An arginine on a helix near the target's N-terminus stands out at this site, where it meets both a helix and a loop of the starting binder. The target is citrate lyase holo-[acyl-carrier protein] synthase from Clostridiaceae, and the binder is a helical minibinder of 67 residues. Every structure and binding outcome here is a computed estimate, presumably sensible but never measured.

Target sequence: MIKILEDREKRYEEILSLIKQSRGTVLCAKINYPGTNKNTKHSQKAFCILRKEIYNEFKKSIIKEKILNGYDGESMLLIIDLPEEEVKKRSIFLELNHPLGRIFDIDVYDKNGEPLSRKQFGFSERQCIVCNRSARECIINKSHSIDEVIEIINNAVEEYGEGYEK

Starting binder: SEEEALEEIFEIFDLFSAEEQFEQAKELVAILKKEKGLSKEMKIKIVKAYFNDVPSEQIEKYFKEVQ

The two are predicted to dock like this:
């Protein structure tokens, strides 16, 4: 836990550095994987899938890419030569439409170091990966155990791999 | 125990995205600004314990903002 928290502070310092470095839009992509072990074969496979999807979405507009590894898992920091609103809208669409989009955590930062919100663009809150309720409702009410959520994520990642080539 | 309580808080709030944690931190700051029985330092620690994707410096900024 302490090492995860330290890595989150370091990642934010990197994000601020990238914001100062360029007029482009800074994006951070990671997998919302529960628990204290962020580095499993499934979380890493999910991250590879996420990285490919983001690269395909923005590739010619990507100015800089930086991969972070640590106790908080893997994350990708990008500087993208597109307006913040465009990057955020495309990121939300990926989260909504990809079969694994429910575990994608894609943040697009303004120049003040604040992530843009879905609410600013008229999108509803994130849906729970287990059921049709909001993620916030299920998290707060402890509707699903962490072990149940991990199992569902792991199965979704495996099923995606089986169907990916089709 | 205190350690067990902190671990449980982490497990729950870790499931929120960074975007959600920033939004919820601002909401909690707004509530805590009305609280008269706690020091500013304690208020910051409370917000950070729940929303650890939000840097302490940003939480401090939220408490300084007028509104």
């Amino acid at each position: 836990m302490i090492k995860i928290l330290e890595d989150r502070e370091k990642r934010y310092e990197e994000i601020l550095s990238l914001i100062k470095q360029s007029r482009g839009t800074v994006l951070c992509a990671k997998i919302n994987y529960p628990g204290t072990n962020k580095n499993t074969k499934h979380s890493q496979k999910a991250f590879c899938i996420l990285r490919k999807e983001i690269y395909n979405e923005f590739k010619k507009s990507i100015i800089k890419e930086k991969i972070l590894n640590g106790y908080d898992g893997e994350s990708m920091l990008l500087i993208i030569d597109l307006p913040e609103e465009e990057v955020k809208k495309r990121s939300i669409f990926l989260e909504l439409n990809h079969p694994l989009g429910r575990i994608f955590d894609i943040d697009v930062y303004d120049k003040n170091g604040e992530p843009l919100s879905r609410k600013q663009f008229g999108f509803s809150e994130r849906q729970c990966i287990v059921c049709n309720r909001s993620a916030r409702e299920c998290i707060i009410n402890k509707s699903h155990s962490i072990d149940e959520v991990i199992e569902i994520i792991n199965n979704a990642v495996e099923e995606y791999g089986e169907g990916y080539e089709k | 125990s205190e350690e067990e309580a902190l671990e449980e808080i982490f497990e729950i709030f870790d499931l929120f995205s960074a975007e959600e944690q920033f939004e919820q931190a601002k909401e909690l700051v707004a509530i805590l600004k009305k609280e008269k029985g706690l020091s500013k330092e304690m208020k910051i620690k409370i917000v950070k314990a729940y929303f650890n994707d939000v840097p302490s410096e940003q939480i401090e900024k939220y408490f300084k903002e007028v509104q």

Each variant introduces mutations into the parent sequence, the best binder so far, which at first is the starting one.

## Variant 1

Q: Binder D14 forms salt bridges with target R8 and K38, and binder E20 with target R126. What does D14R+E20Q do?

A: It is predicted to bind far worse, and no reliable pose emerges. R14 probably faces repulsion while Q20 gives up a charge pair, but their effects cannot be separated.

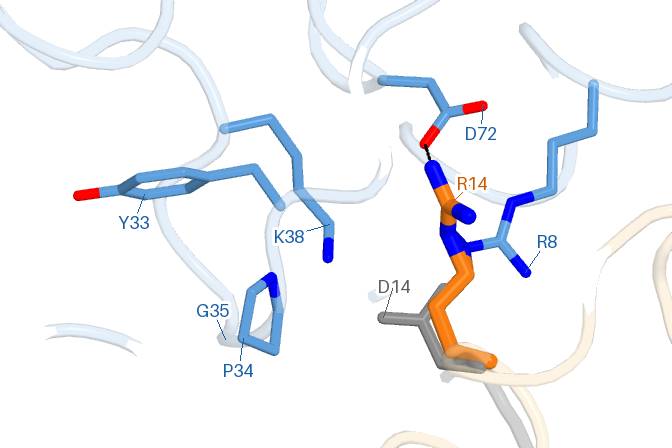
D14R is shown near target R8, K38 and D72, with the old side chain gray, the new one orange and target residues blue. Only one of the repeated predictions is pictured each time, with dashes for its possible hydrogen bonds; some don't hold up in repeat predictions, and the text doesn't count them.

## Variant 2

Q: F16, in the loop after the binder's first helix, rests against target R136, I139 and I140. How does F16T fare?

A: The modelled interaction gets weaker, and the binder's placement becomes uncertain. Threonine is probably too short and polar to cover this largely hydrophobic patch.

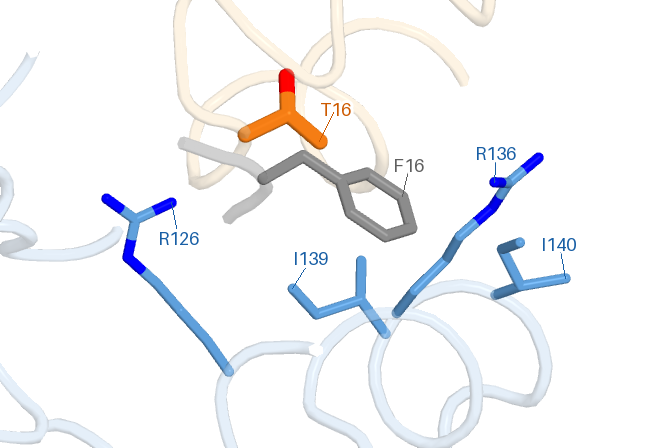
F16T is shown with target R126, R136, I139 and I140.

## Variant 3

Q: Binder L15 touches target P34 and I139 and makes backbone hydrogen bonds to target N32 and R126. Binder F22 lies on target P115. What follows from L15Y+F22Q?

A: This variant is expected to be a much weaker binder, and it has no dependable pose. Tyrosine may crowd its surroundings, and glutamine may cover the proline poorly.

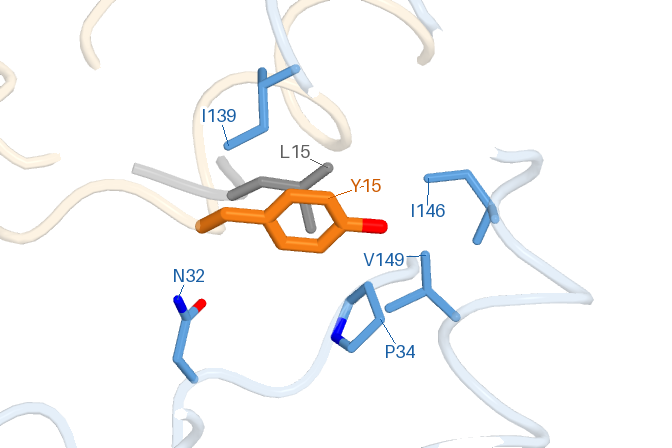
L15Y is shown with target N32, P34, I139, I146 and V149.

## Variant 4

Q: K48, on the binder's third helix, forms a salt bridge with target E9. What is the effect of K48N?

A: It is predicted to be tolerated, with little change, and the parent sequence stays. N48 makes no lasting target contact, suggesting that the bridge is dispensable in this setting.

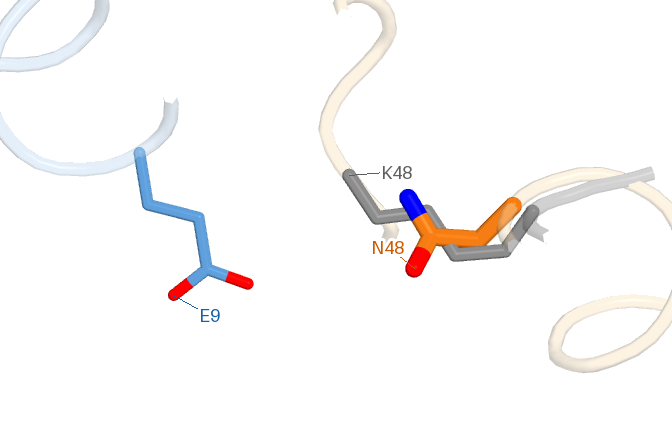
K48N is shown with target E9.

## Variant 5

Q: Binder F16 covers target R136, I139 and I140. Binder E19 pairs with target K88, touches L116 and S117, and makes backbone-mediated hydrogen bonds with R118 and the similarly charged D107. What does F16W+E19I do?

A: The pair is predicted to be severely damaging, leaving no trustworthy pose. Isoleucine cannot reproduce glutamate's polar contacts, and tryptophan may be too large. Either could be responsible.

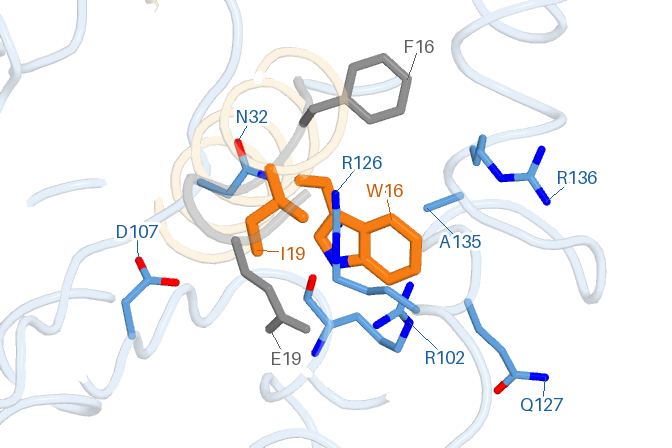
F16W+E19I is laid onto the earlier design's pose, near target N32, D107, R126 and R136.

## Variant 6

Q: What happens when F16L replaces the binder's ring against target R136, I139 and I140?

A: Predicted binding is about the same, and the mutation is not carried forward. L16 still touches target R136 and I139, though not I140. A sizeable hydrophobic side chain apparently suffices without being aromatic.

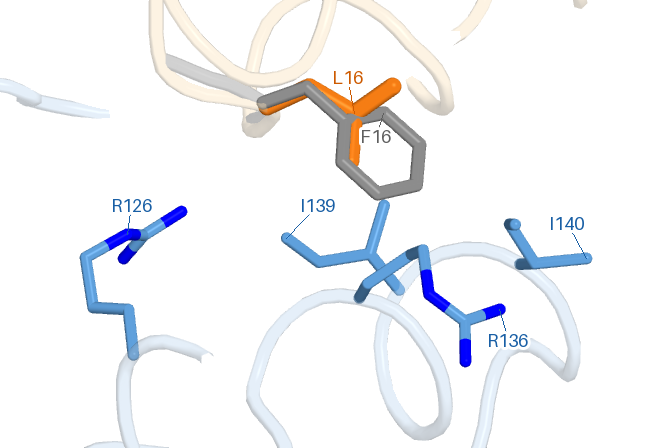
F16L is shown with target R126, R136, I139 and I140.

## Variant 7

Q: F10, on the binder's first helix, nestles against target M1, I4, L5 and T36. How does F10V compare?

A: The modelled interaction gets much weaker, with no convincing placement. Valine probably cannot reach across this patch, and its branching near the backbone is less suited to a helix.

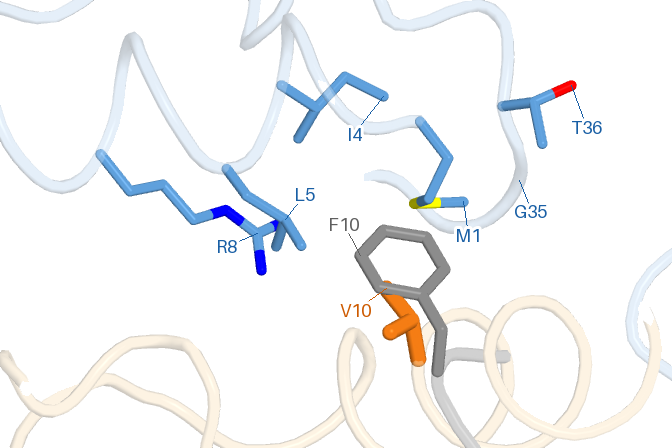
F10V is shown with target M1, I4, L5 and T36.

## Variant 8

Q: Binder L15 sits against target P34 and I139, with backbone hydrogen bonds to target N32 and R126. What does L15Q do?

A: It is predicted to bind far better and becomes the parent sequence. Q15 keeps the backbone bonds and target I139, and trades P34 for I146, which binder E11 stops touching. A slender polar side chain may suit this partly polar spot, though the contacts do not explain so large a gain.

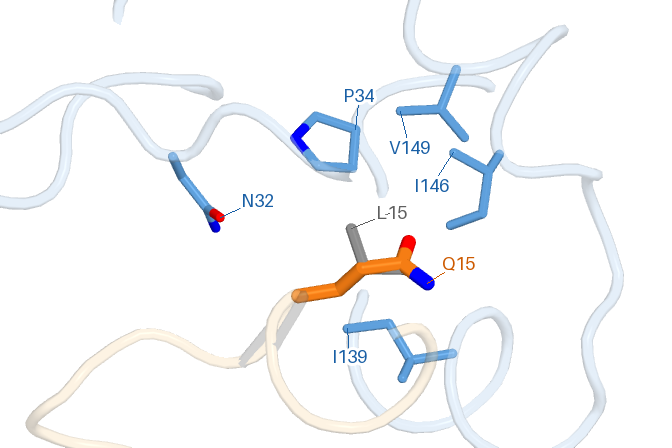
L15Q is shown with target N32, P34, I139, I146 and V149.

## Variant 9

Q: Binder Q15 now touches target I139 and I146, with backbone bonds to target N32 and R126. How does Q15Y fare?

A: The variant is expected to be a far weaker binder, and its pose is unresolved. The rigid ring plausibly takes too much room for the backbone to stay in place.

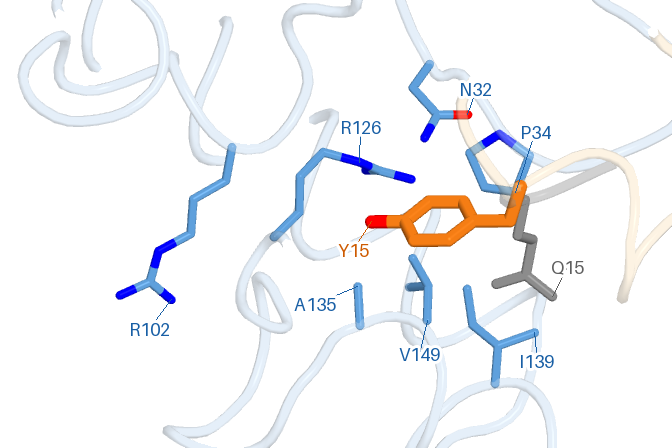
Q15Y is shown with target N32, P34, R126 and I139.

## Variant 10

Q: A18, on the binder's second helix, only grazes target K30, D105, D107, Y109 and P115. What comes of A18G?

A: The modelled interaction is essentially unchanged, so alanine stays. G18 gains a backbone hydrogen bond to target D105. Target R126 loses its bond to binder Q15 and its salt bridge with binder E20, instead resting against binder S17 and E20. These changes may cancel out.

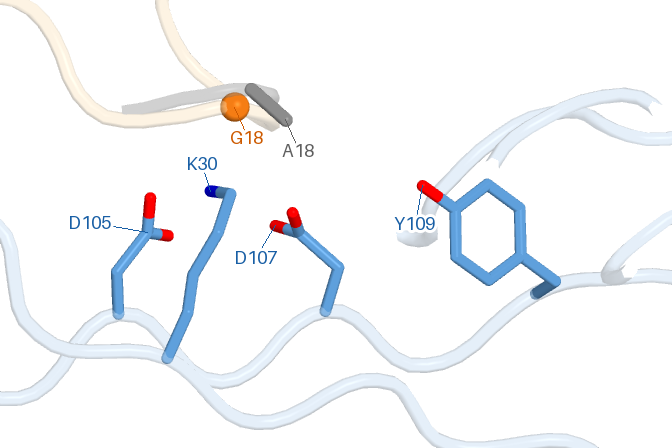
A18G is shown with target K30, D105, D107 and Y109.

## Variant 11

Q: Binder K48 still pairs with target E9. What does K48Q do?

A: It is predicted to bind worse. Q48 has no persistent target contact, but neither does the tolerated asparagine, so the lost bridge alone does not explain the result. The parent sequence also differs between these variants.

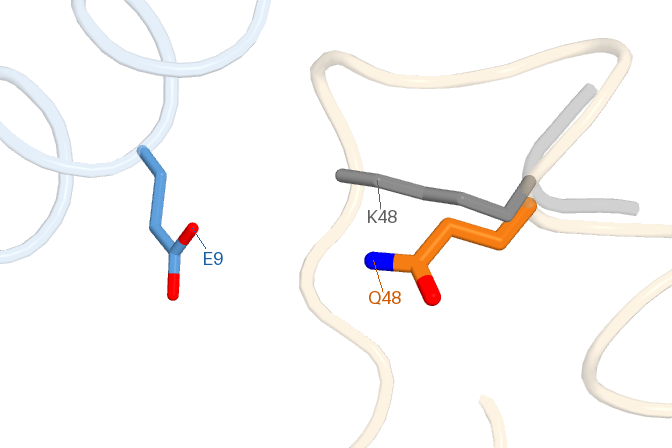
K48Q is shown with target E9.

## Variant 12

Q: F16E puts an acid where the binder's ring meets target R136, I139 and I140. What is the result?

A: The mutation is predicted to be highly damaging. E16 only brushes target R136 and I139, forming no salt bridge. Binder F13 loses target I140, and binder Q15 loses target R126 and I146. The patch seems to favor nonpolar cover despite its arginine.

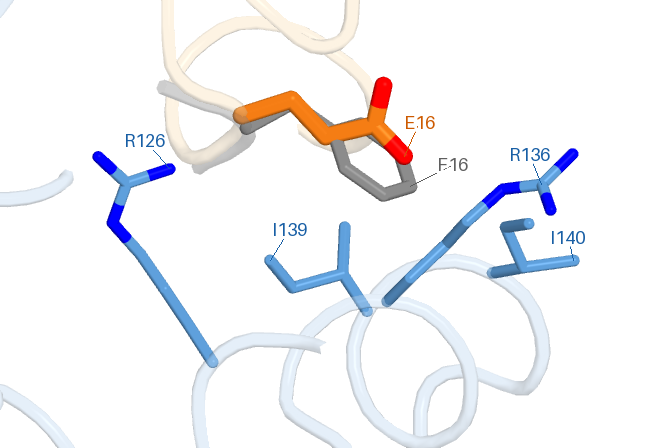
F16E is shown with target R126, R136, I139 and I140.

## Variant 13

Q: Binder Q15 contacts target I139 and I146. Binder loop residue D53 forms salt bridges with target R8 and R11, close to the target's acidic D72. How does Q15F+D53N perform?

A: It is predicted to bind much worse. F15 keeps the backbone bonds and touches target P34, I139, I146 and V149, but binder I12 and F13 lose target I139 and I140, respectively. N53 merely leans on target R8. The ring may displace its neighbors, and the lost charge may also contribute.

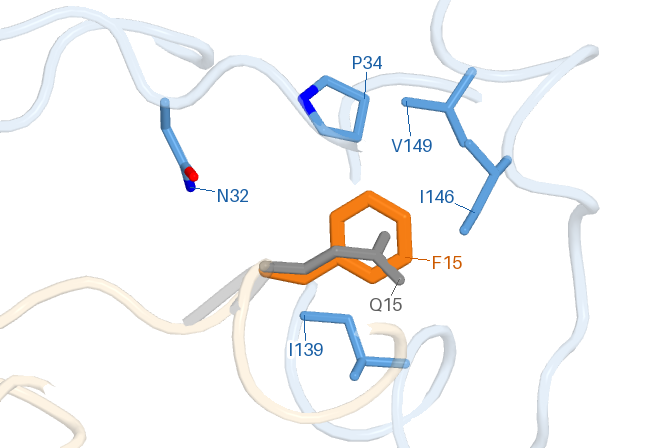
Q15F is shown with target N32, P34, I139, I146 and V149.

## Variant 14

Q: F22, on the binder's second helix, lies against target Y12 and P115 in this parent sequence. What does F22R change?

A: The modelled interaction gets far weaker. R22 forms a salt bridge with target E114, but the ring's packing disappears, as does binder E19's backbone bond to target D107. Binder I12 and F13 also lose contacts. An added charge pair apparently cannot replace the nonpolar fit.

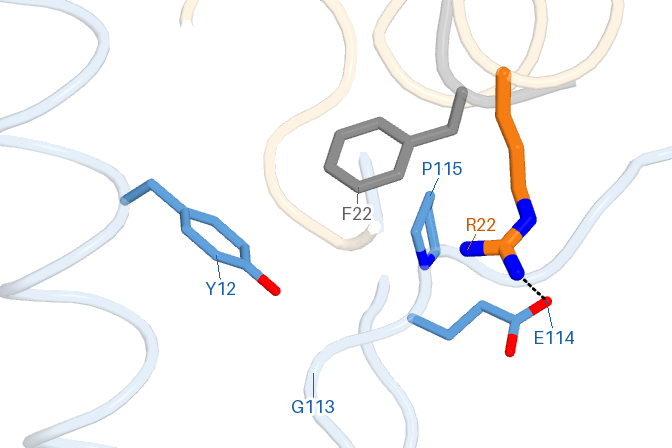
F22R is shown with target Y12, G113, E114 and P115.

## Variant 15

Q: Binder D14 pairs with target R8 and K38, while binder Q15 touches target I139 and I146. What happens with D14S+Q15L?

A: A much weaker binder is expected, and no clear pose is found. Serine removes the charge, and leucine reverses the earlier favorable mutation, so both plausibly contribute.

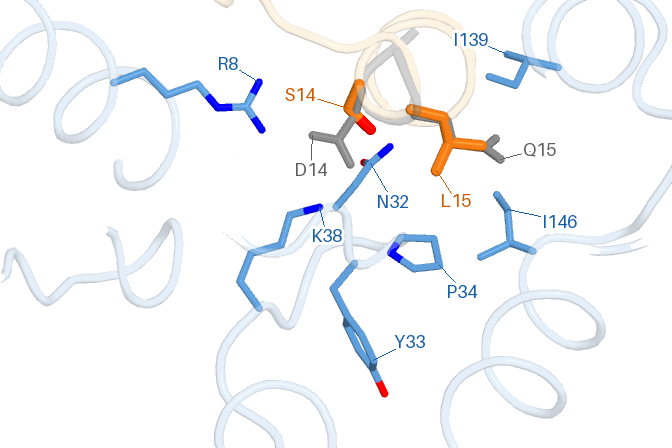
D14S+Q15L is shown with target R8, N32, P34, K38, I139 and I146.

## Variant 16

Q: F13, on the binder's first helix, touches target I140. How does F13I fare?

A: It is predicted to be very damaging. I13 holds no steady contact with the target, and binder I12 loses target I139. Reach and shape probably matter here as well as hydrophobicity.

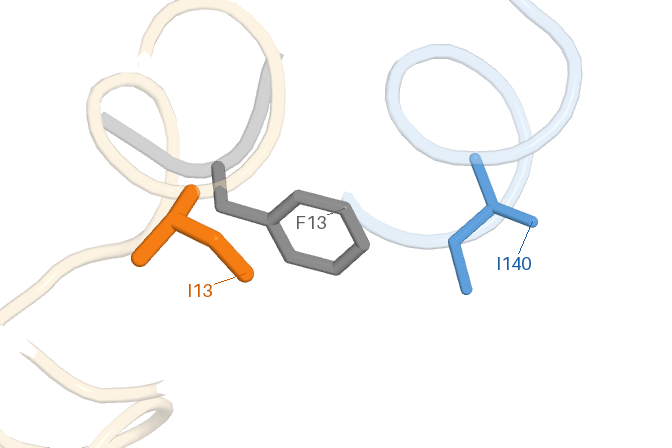
F13I is shown with target I140.

## Variant 17

Q: Binder D53 pairs with target R8 and R11 near target D72. Q58, on the binder's fourth helix, hydrogen-bonds to target E114. What does D53Q+Q58I do?

A: The pair is predicted to be advantageous and joins the parent sequence. Q53 rests on target R8 and hydrogen-bonds to target K30, while I58 only skims target Y12, N112 and E114. Target E114 gains a salt bridge with binder K61 and contact with binder F22, which leaves target Y12. Relief of repulsion near target D72 may help, but neither mutation can be credited alone.

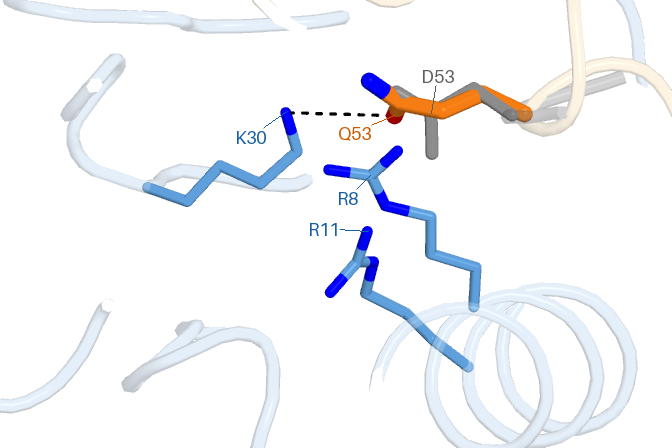
D53Q is shown with target R8, R11 and K30.

## Variant 18

Q: Binder F10 covers target M1, I4 and L5, and binder A18 lightly contacts target D105, D107, Y109 and P115. What is the effect of F10M+A18G?

A: The variant is expected to be a weaker binder and is not kept. M10 retains target M1 and I4 but loses L5. G18 again makes a backbone bond to target D105, while binder Q15 loses its bond to target R126 and binder F13 leaves target I140. Methionine is the likelier cause, since A18G alone is neutral, although in an earlier parent sequence.

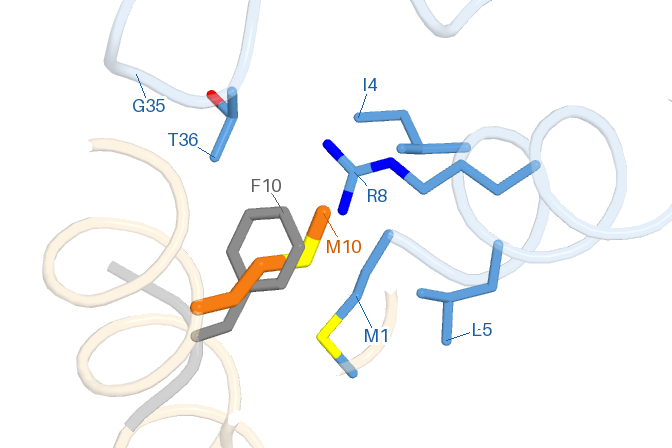
F10M is shown with target M1, I4, L5 and T36.

## The resulting design

The best design carries L15Q+D53Q+Q58I. It is predicted to bind far better than the starting binder, with a confidently modelled interface.

Final binder: SEEEALEEIFEIFDQFSAEEQFEQAKELVAILKKEKGLSKEMKIKIVKAYFNQVPSEIIEKYFKEVQ

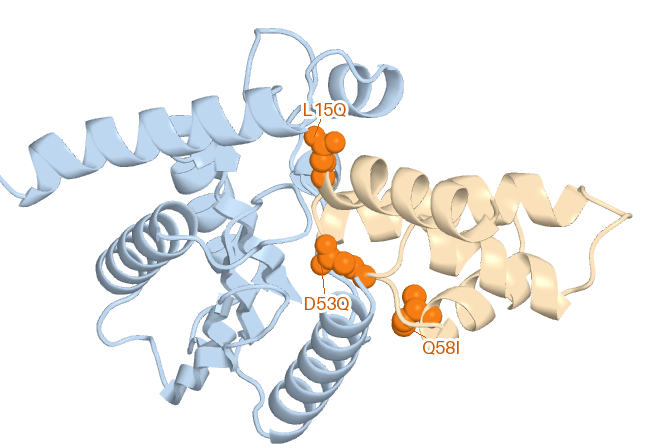
The final complex is shown with the target pale blue, the binder pale orange and the side chains that differ from the start as orange spheres.

## What this target wants

The predictions favor large nonpolar side chains along the binder's first helix and the loop after it: F10 against target M1, I4 and L5, F13 against target I140, and phenylalanine or leucine at position 16 against target R136 and I139. Binder position 15 does best with glutamine, and position 22 favors phenylalanine over arginine beside target P115.

The favored design also keeps binder acids D14, E19 and E20, facing target R8 and K38, K88, and R126, respectively, although these are changed only in double mutants. Binder Q53 and I58 are supported as a pair, and the evidence for K48 is mixed.

The predictions argue against aromatic rings at binder position 15, smaller branched side chains at 10 and 13, and polar or charged ones at 16. They also discourage giving up established nonpolar packing for a new salt bridge.